An arginine on a loop, flanked by aromatic and aliphatic side chains, marks the binding site on this target, a Gammaproteobacteria protein containing a translation elongation factor EFTu/EF1A C-terminal domain. The binder is a helical miniprotein of 93 residues. All structures here are computed, and every gain or loss in binding is predicted from them, not measured.

Target sequence: MYSFNDNLDVIDDKPIKIIAKVSLFKTEEGGRHTPVVGAVAFRPNHNFGSAENRNFYIGQINFEKDDLVKPGEERTVEIVFLNVRGLKELLRIGTEWRIQEGPTLIAIGEVLKVET

Starting binder: QWSFQMMNNLLLQIYLFPKDMREPEVRSAYKDRIKDAIGDLRKKDDPAYKKLADALEKLLEALEKDPEEIKKAVEEARKKLEEAYEEEERENQ

The two are predicted to dock like this:
Amino acid sequence: MYSFNDNLDVIDDKPIKIIAKVSLFKTEEGGRHTPVVGAVAFRPNHNFGSAENRNFYIGQINFEKDDLVKPGEERTVEIVFLNVRGLKELLRIGTEWRIQEGPTLIAIGEVLKVET
Amino acid sequence: QWSFQMMNNLLLQIYLFPKDMREPEVRSAYKDRIKDAIGDLRKKDDPAYKKLADALEKLLEALEKDPEEIKKAVEEARKKLEEAYEEEERENQ
């Protein structure tokens, strides 16, 4: 497998799981125009830096299957990340980070619990 | 708007999870992101970016196909992304 990204070096097949509060921005704040459908796989980009940061991580946000999460709402959910170099050290209880779809900032996450 | 890192992460997501494209809402969401990235690339009037945009258009078509064809299209787009990144790095020296 050739390298897609020098910053996304997967170091373990076992993913990193956390419990996080995910707070979606309202549409008028620049967030999504449509709800997130809980039954559908949702893998936005996770940015633990400033708005100018280029290091993005991949993690599936697991909303409840029958949920419909509207812009401006928040949920406490499991997030399952690819276990790449450097990520584990960023995932500390209380850490807030930016959640994006491409260049669009759609939510803020807050780490509540880190699982193994 | 779209950085090389954002495009690389988009490609990696599709490469690692090509079976997710079987779900129409997932496929449509990725197509929208790819189309948005293509739009940004074509505004720049740069041969390397044009080649990358062309590869991304082929990926759009491939998202309707089976996982192996999706992965192949991602690999081609990744090659064009690397070429564009290297060209920009050379120009910034």
């Amino acid at each position: 497998m050739y390298s897609f990204n020098d910053n996304l070096d997967v170091i373990d097949d076992k993913p990193i799981k956390i419990i996080a509060k995910v707070s979606l921005f309202k549409t008028e704040e620049g967030g999504r125009h449509t709800p997130v459908v809980g039954a559908v796989a949702f893998r936005p980009n996770h940015n633990f830096g400033s708005a100018e940061n280029r290091n993005f991580y991949i993690g599936q946000i697991n909303f409840e299957k029958d949920d419909l999460v509207k812009p401006g709402e928040e949920r406490t959910v499991e997030i399952v990340f690819l276990n790449v170099r450097g990520l584990k050290e960023l995932l500390r209880i209380g850490t807030e980070w930016r959640i994006q779809e491409g260049p669009t900032l759609i939510a803020i996450g807050e780490v509540l619990k880190v699982e193994t | 708007q779209w950085s090389f890192q954002m495009m690389n992460n988009l490609l990696l997501q599709i490469y690692l999870f090509p079976k997710d494209m079987r779900e129409p809402e997932v496929r449509s969401a990725y197509k929208d992101r790819i189309k948005d990235a293509i739009g940004d690339l074509r505004k720049k009037d740069d041969p390397a970016y044009k080649k990358l945009a062309d590869a991304l258009e082929k990926l759009l078509e491939a998202l309707e196909k089976d996982p192996e064809e999706i992965k192949k299209a991602v690999e081609e787009a990744r090659k064009k992304l690397e070429e564009a990144y290297e060209e920009e790095e050379r120009e910034n020296q």

Each mutant is compared with the reference, the best design so far, which at first is the starting binder.

## Asp20Tyr

What does Asp20Tyr do in the binder's second helix? It brings a large predicted loss. Asp20 forms a salt bridge with the target's Arg43, whereas the mutant has no reliably modelled binding position. Losing the charge, adding a bulky ring, or both could be responsible.

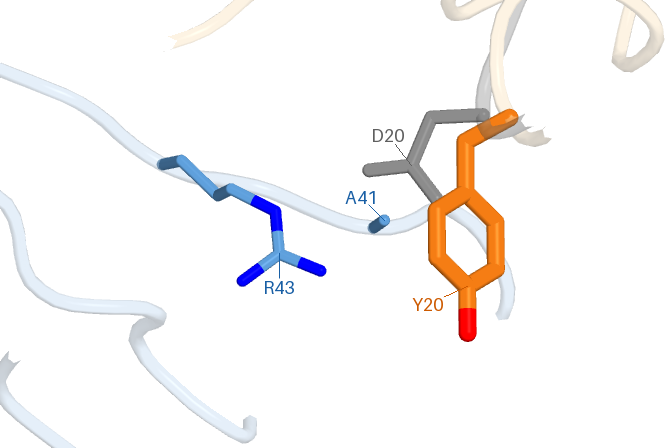
Asp20Tyr, laid onto the reference pose, near target Ala41 and Arg43, with the old side chain gray, the new one orange and target residues blue. The close-ups each come from a single predicted structure, whose polar contacts are dashed; the text goes by what most predictions agree on, which may be fewer bonds.

## Gln13Met

How does Gln13Met fare in the first helix? The predicted loss is large. Gln13 hydrogen-bonds to the target's Asn45 and the backbone of its Arg43, and rests against its Ile58. Methionine cannot replace those polar interactions, which may be why no dependable complex emerges.

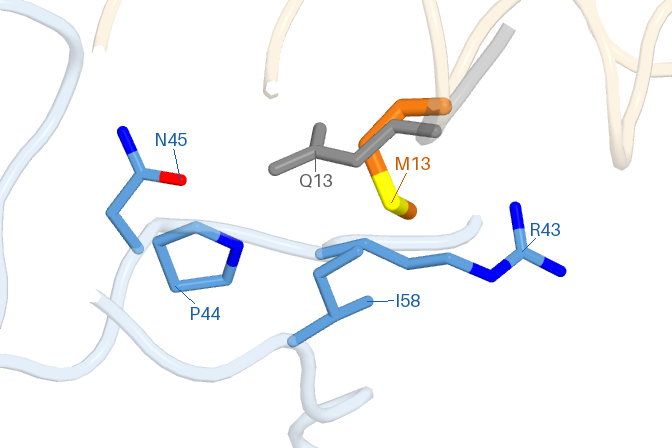
Gln13Met with target Arg43, Pro44, Asn45 and Ile58.

## Glu75Asp

Does Glu75Asp, in the fifth helix, make a difference? The prediction is essentially unchanged. Neither acid holds a lasting contact with the target. Elsewhere, the binder's Leu81 and Tyr85 replace Leu12, Val74 and Arg78 against the target's Phe4, suggesting that this ring can be covered in different ways.

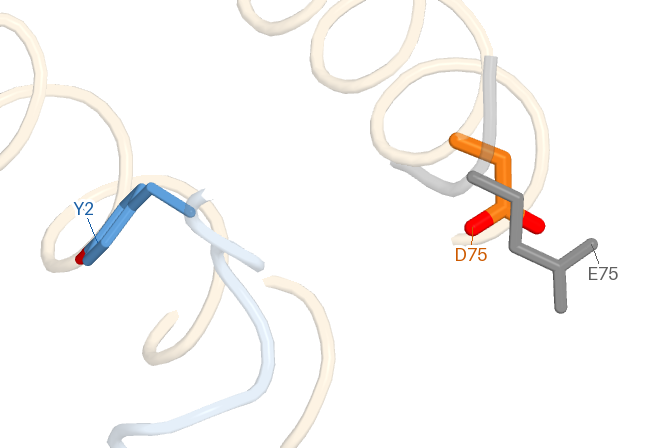
Glu75Asp with target Tyr2.

## Asp20Asn

What follows from Asp20Asn? A large predicted loss follows, with no trustworthy placement of the binder. Asparagine is nearly the size of aspartate but cannot form the salt bridge to the target's Arg43. Together with the tyrosine mutant, this points to the negative charge as the important feature.

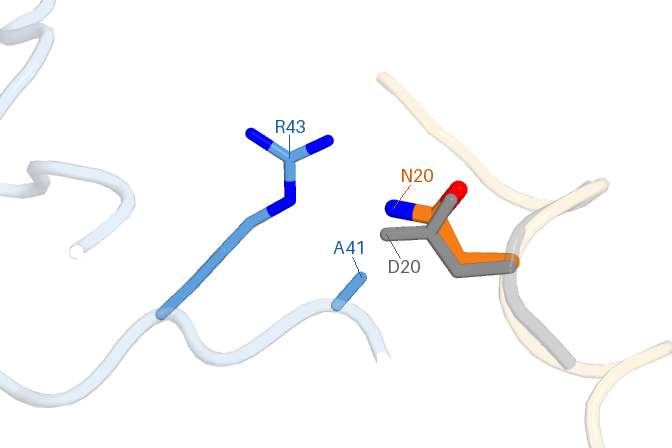
Asp20Asn, laid onto the reference pose, near target Ala41 and Arg43.

## Leu12Arg

What is the effect of Leu12Arg in the first helix? Predicted binding suffers a large loss. Leu12 lies against the target's Phe4, Leu8 and Ile58, and with arginine the binder's position becomes uncertain. A long, charged side chain probably sits poorly in that hydrophobic patch.

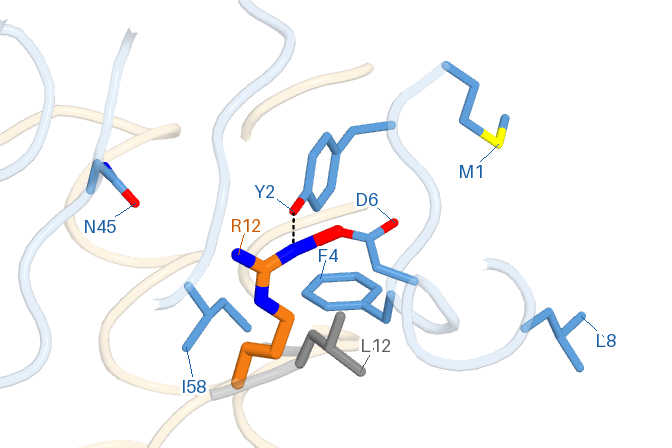
Leu12Arg with nearby target residues, including Phe4, Leu8 and Ile58.

## Ala29Asn

Where does Ala29Asn, in the third helix, lead? It gives a predicted gain and becomes the reference. Alanine has no stable contact with the target, while asparagine reaches the target's Glu101 and hydrogen-bonds to it. Supplying this acid with an amide partner is the likely benefit.

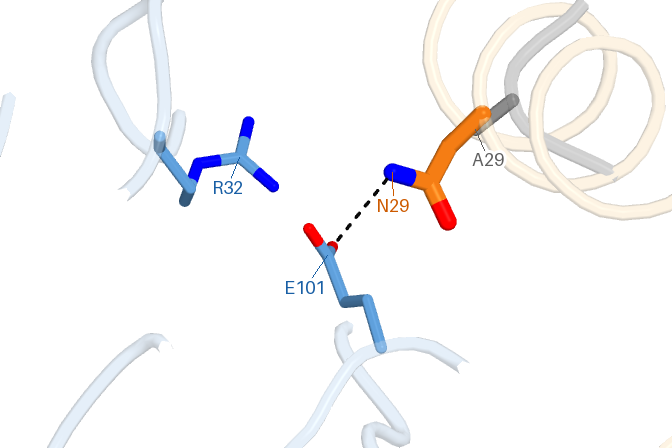
Ala29Asn with target Arg32 and Glu101.

## Met6Val

How does the first helix respond to Met6Val? The result is a predicted loss. Valine touches the same target residues as methionine, Phe56, Gly102 and Pro103, but the hydrogen bond from the binder's Asn29 to the target's Glu101 disappears. The shorter, branched side chain may fill the space less well and shift the binder.

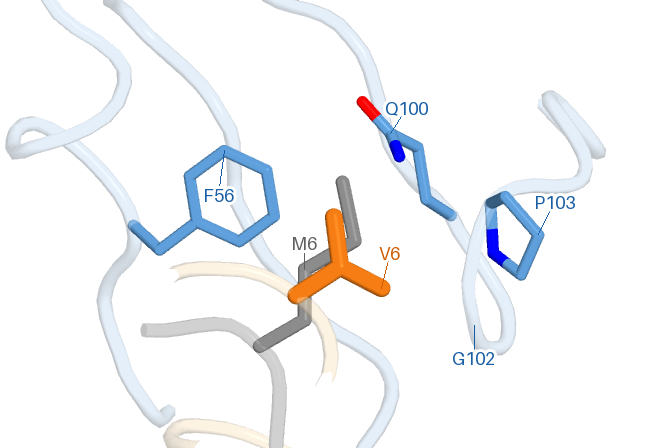
Met6Val with target Phe56, Gln100, Gly102 and Pro103.

## Asn9Val

What about Asn9Val, a turn further along that helix? This is a predicted gain, and the new reference carries Ala29Asn + Asn9Val. Asn9 leans on the target's Phe56 and hydrogen-bonds to its backbone. Valine gives up that bond but nestles among the target's Leu8, Asn45, Phe56 and Ile58. In these largely hydrophobic surroundings, broader packing seems to be worth more.

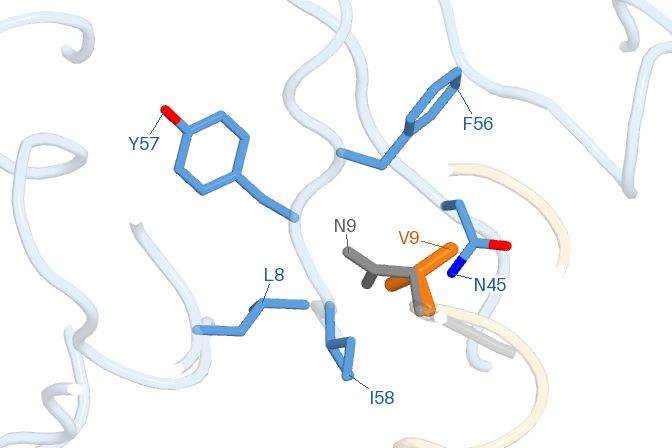
Asn9Val with target Leu8, Asn45, Phe56, Tyr57 and Ile58.

## Arg33Asn

What does Arg33Asn do in the third helix? It produces a predicted loss. Arg33 lies against the target's Glu101, which the shorter asparagine only grazes. A new hydrogen bond from the binder's Asn8 to the target's Asn5 apparently does not compensate.

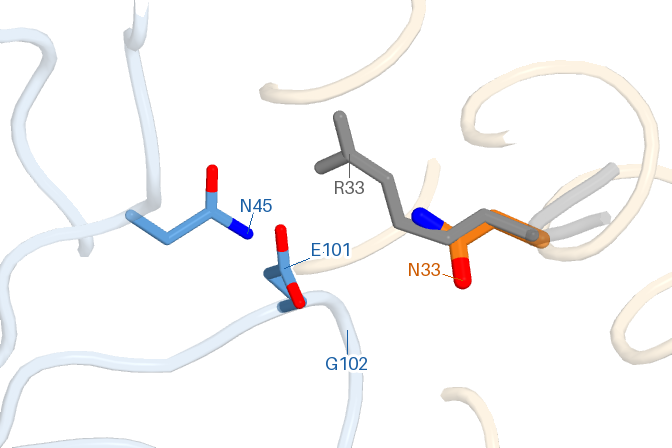
Arg33Asn with target Asn45, Glu101 and Gly102.

## Leu81Phe

Does Leu81Phe in the fifth helix change the outlook? No appreciable gain or loss is predicted. In the current reference Leu81 touches the target's Phe4, while phenylalanine makes no persistent contact. This particular contact therefore looks dispensable.

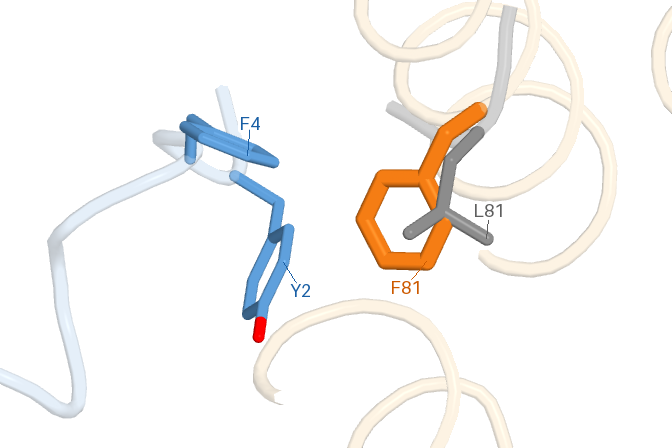
Leu81Phe with target Tyr2 and Phe4.

## Glu89Val

What comes of Glu89Val, near the binder's C-terminus? Predicted binding stays level. Neither glutamate nor valine engages the target consistently, so removing the charge has little to act on.

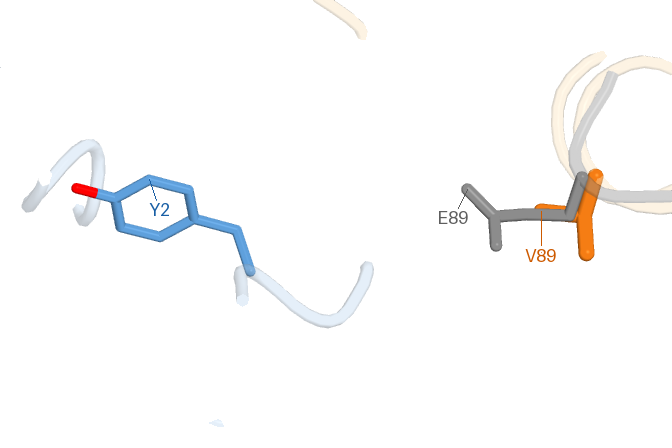
Glu89Val with target Tyr2.

## Arg33Lys

How does Arg33Lys compare with the reference? It comes out as a predicted loss. Lysine keeps the contact with the target's Glu101 and even forms a salt bridge, and the binder's Gln5 picks up the target's Tyr2. However, the binder's Val9 loses touch with the target's Leu8 and Asn45. Since asparagine also does worse, arginine's reach and shape may matter beyond its charge.

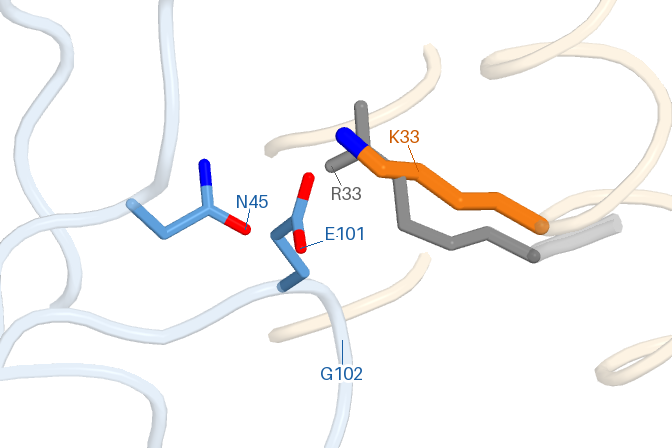
Arg33Lys with target Asn45, Glu101 and Gly102.

## Gln13Leu

What happens with Gln13Leu? The mutant shows a large predicted loss and no credible bound arrangement. Like methionine, leucine cannot make glutamine's hydrogen bonds to the target's Asn45 and Arg43 backbone. This position seems to need a polar group, despite the target's Ile58 alongside.

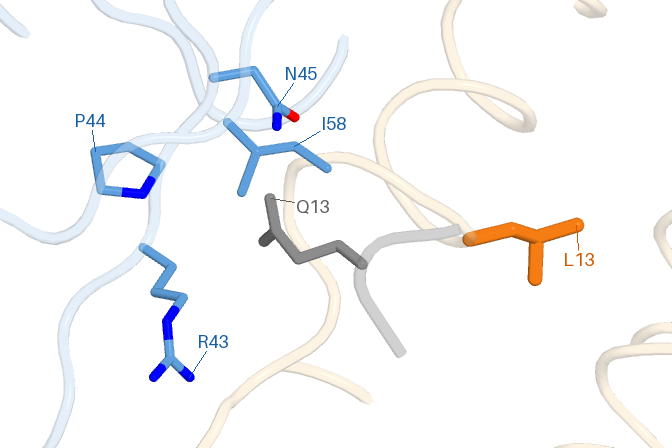
Gln13Leu, laid onto the reference pose, near target Arg43, Pro44, Asn45 and Ile58.

## Glu89Gln

Does Glu89Gln shift the prediction? It stays about the same. Glutamine, like glutamate and valine at this spot in the fifth helix, has no regular partner on the target.

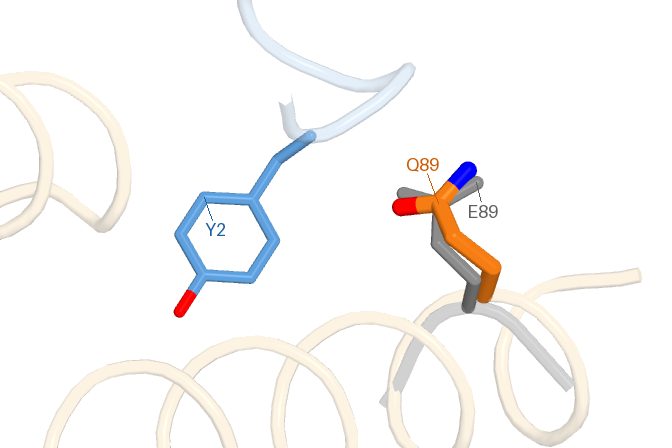
Glu89Gln with target Tyr2.

## Asp36Tyr

What does Asp36Tyr bring to the third helix? The outcome is a predicted loss. Both side chains merely brush the target's Pro103, so the local contacts do not explain it. Elsewhere, the binder's Val9 parts from the target's Leu8 and its Tyr85 from the target's Phe4, which may reflect a small shift in seating.

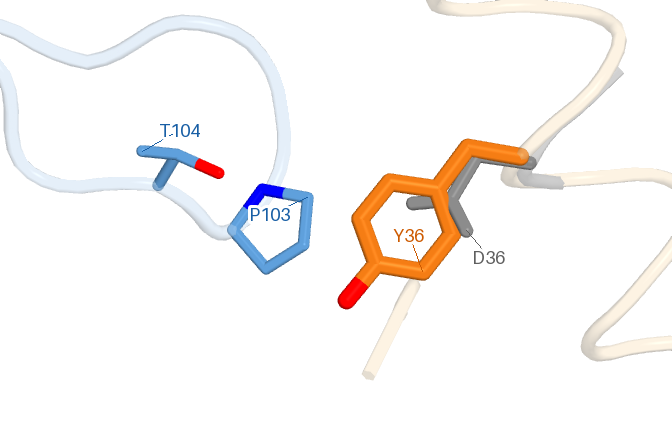
Asp36Tyr with target Pro103 and Thr104.

## Leu12Val

How does Leu12Val turn out? It is neutral in the prediction, and the reference stays. Valine meets the target's Leu8 and Ile58, just as leucine does in the current reference. Set beside the arginine mutant, this suggests that hydrophobic character matters more here than exact size.

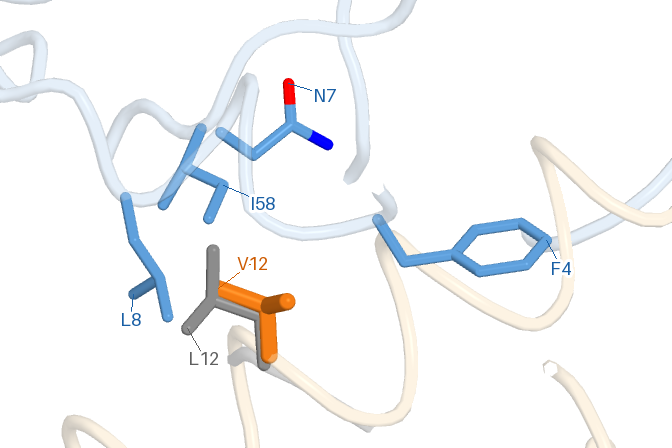
Leu12Val with target Phe4, Asn7, Leu8 and Ile58.

## Gln13Asp

What is the result of Gln13Asp? It yields a predicted gain and is carried forward. Aspartate trades glutamine's hydrogen bonds for a salt bridge and close contact with the target's Arg43, while still touching its Ile58. The binder's Tyr30 now hydrogen-bonds to that arginine too. Binder Leu16 and Glu25 gain contact with target Leu82 and Val40, respectively, though binder Val9 leaves target Asn45. Charge pairing plausibly replaces the lost bonds in a way that methionine and leucine cannot.

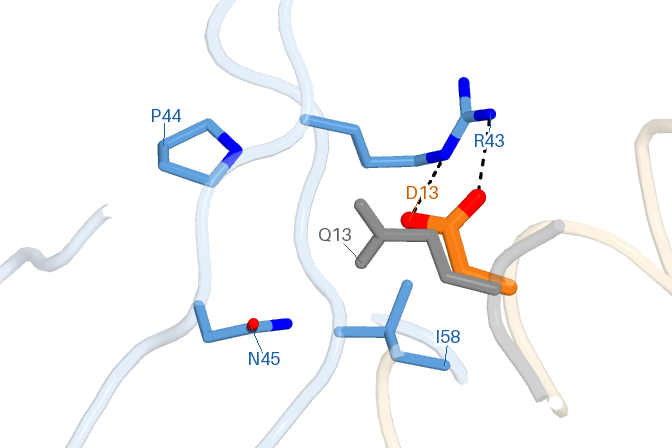
Gln13Asp with target Arg43, Pro44, Asn45 and Ile58.

## What the target asks of a binder

The best design overall is Asn9Val + Gln13Asp + Ala29Asn, a large predicted gain over the start, with a confidently modelled interface.

Final binder: QWSFQMMNVLLLDIYLFPKDMREPEVRSNYKDRIKDAIGDLRKKDDPAYKKLADALEKLLEALEKDPEEIKKAVEEARKKLEEAYEEEERENQ

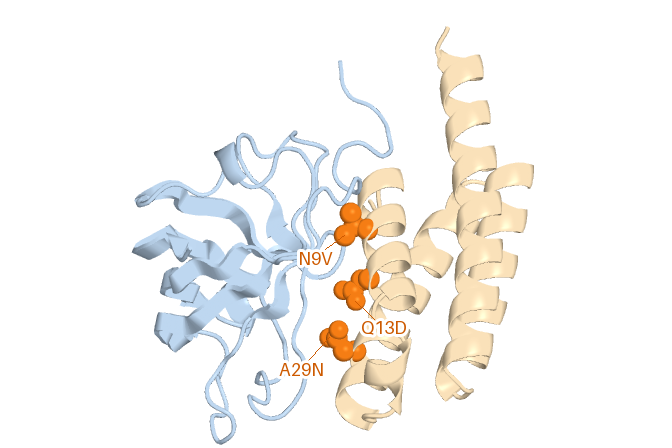
The final complex, with the target pale blue, the binder pale orange and side chains that differ from the start as orange spheres.

The predictions favor surrounding the target's Arg43 with acids at binder positions 13 and 20, accompanied by Phe17 and Tyr30. Glutamine is workable at 13, but hydrophobic side chains there, or the neutral replacements tried at 20, bring large predicted losses.

Over the target's Leu8, Phe56 and Ile58, they favor hydrophobic binder residues: valine at 9, and leucine or valine at 12, where arginine is best avoided. Methionine is preferred to valine at binder position 6, which covers the target's Phe56 and, with the binder's Trp2, its Gly102 and Pro103.

At the target's Glu101, they favor asparagine at binder position 29 and arginine at 33, ahead of lysine or asparagine. Aspartate is preferred to tyrosine at 36, for unclear reasons. Binder positions 75, 81 and 89 tolerate the substitutions tried, with no predicted benefit.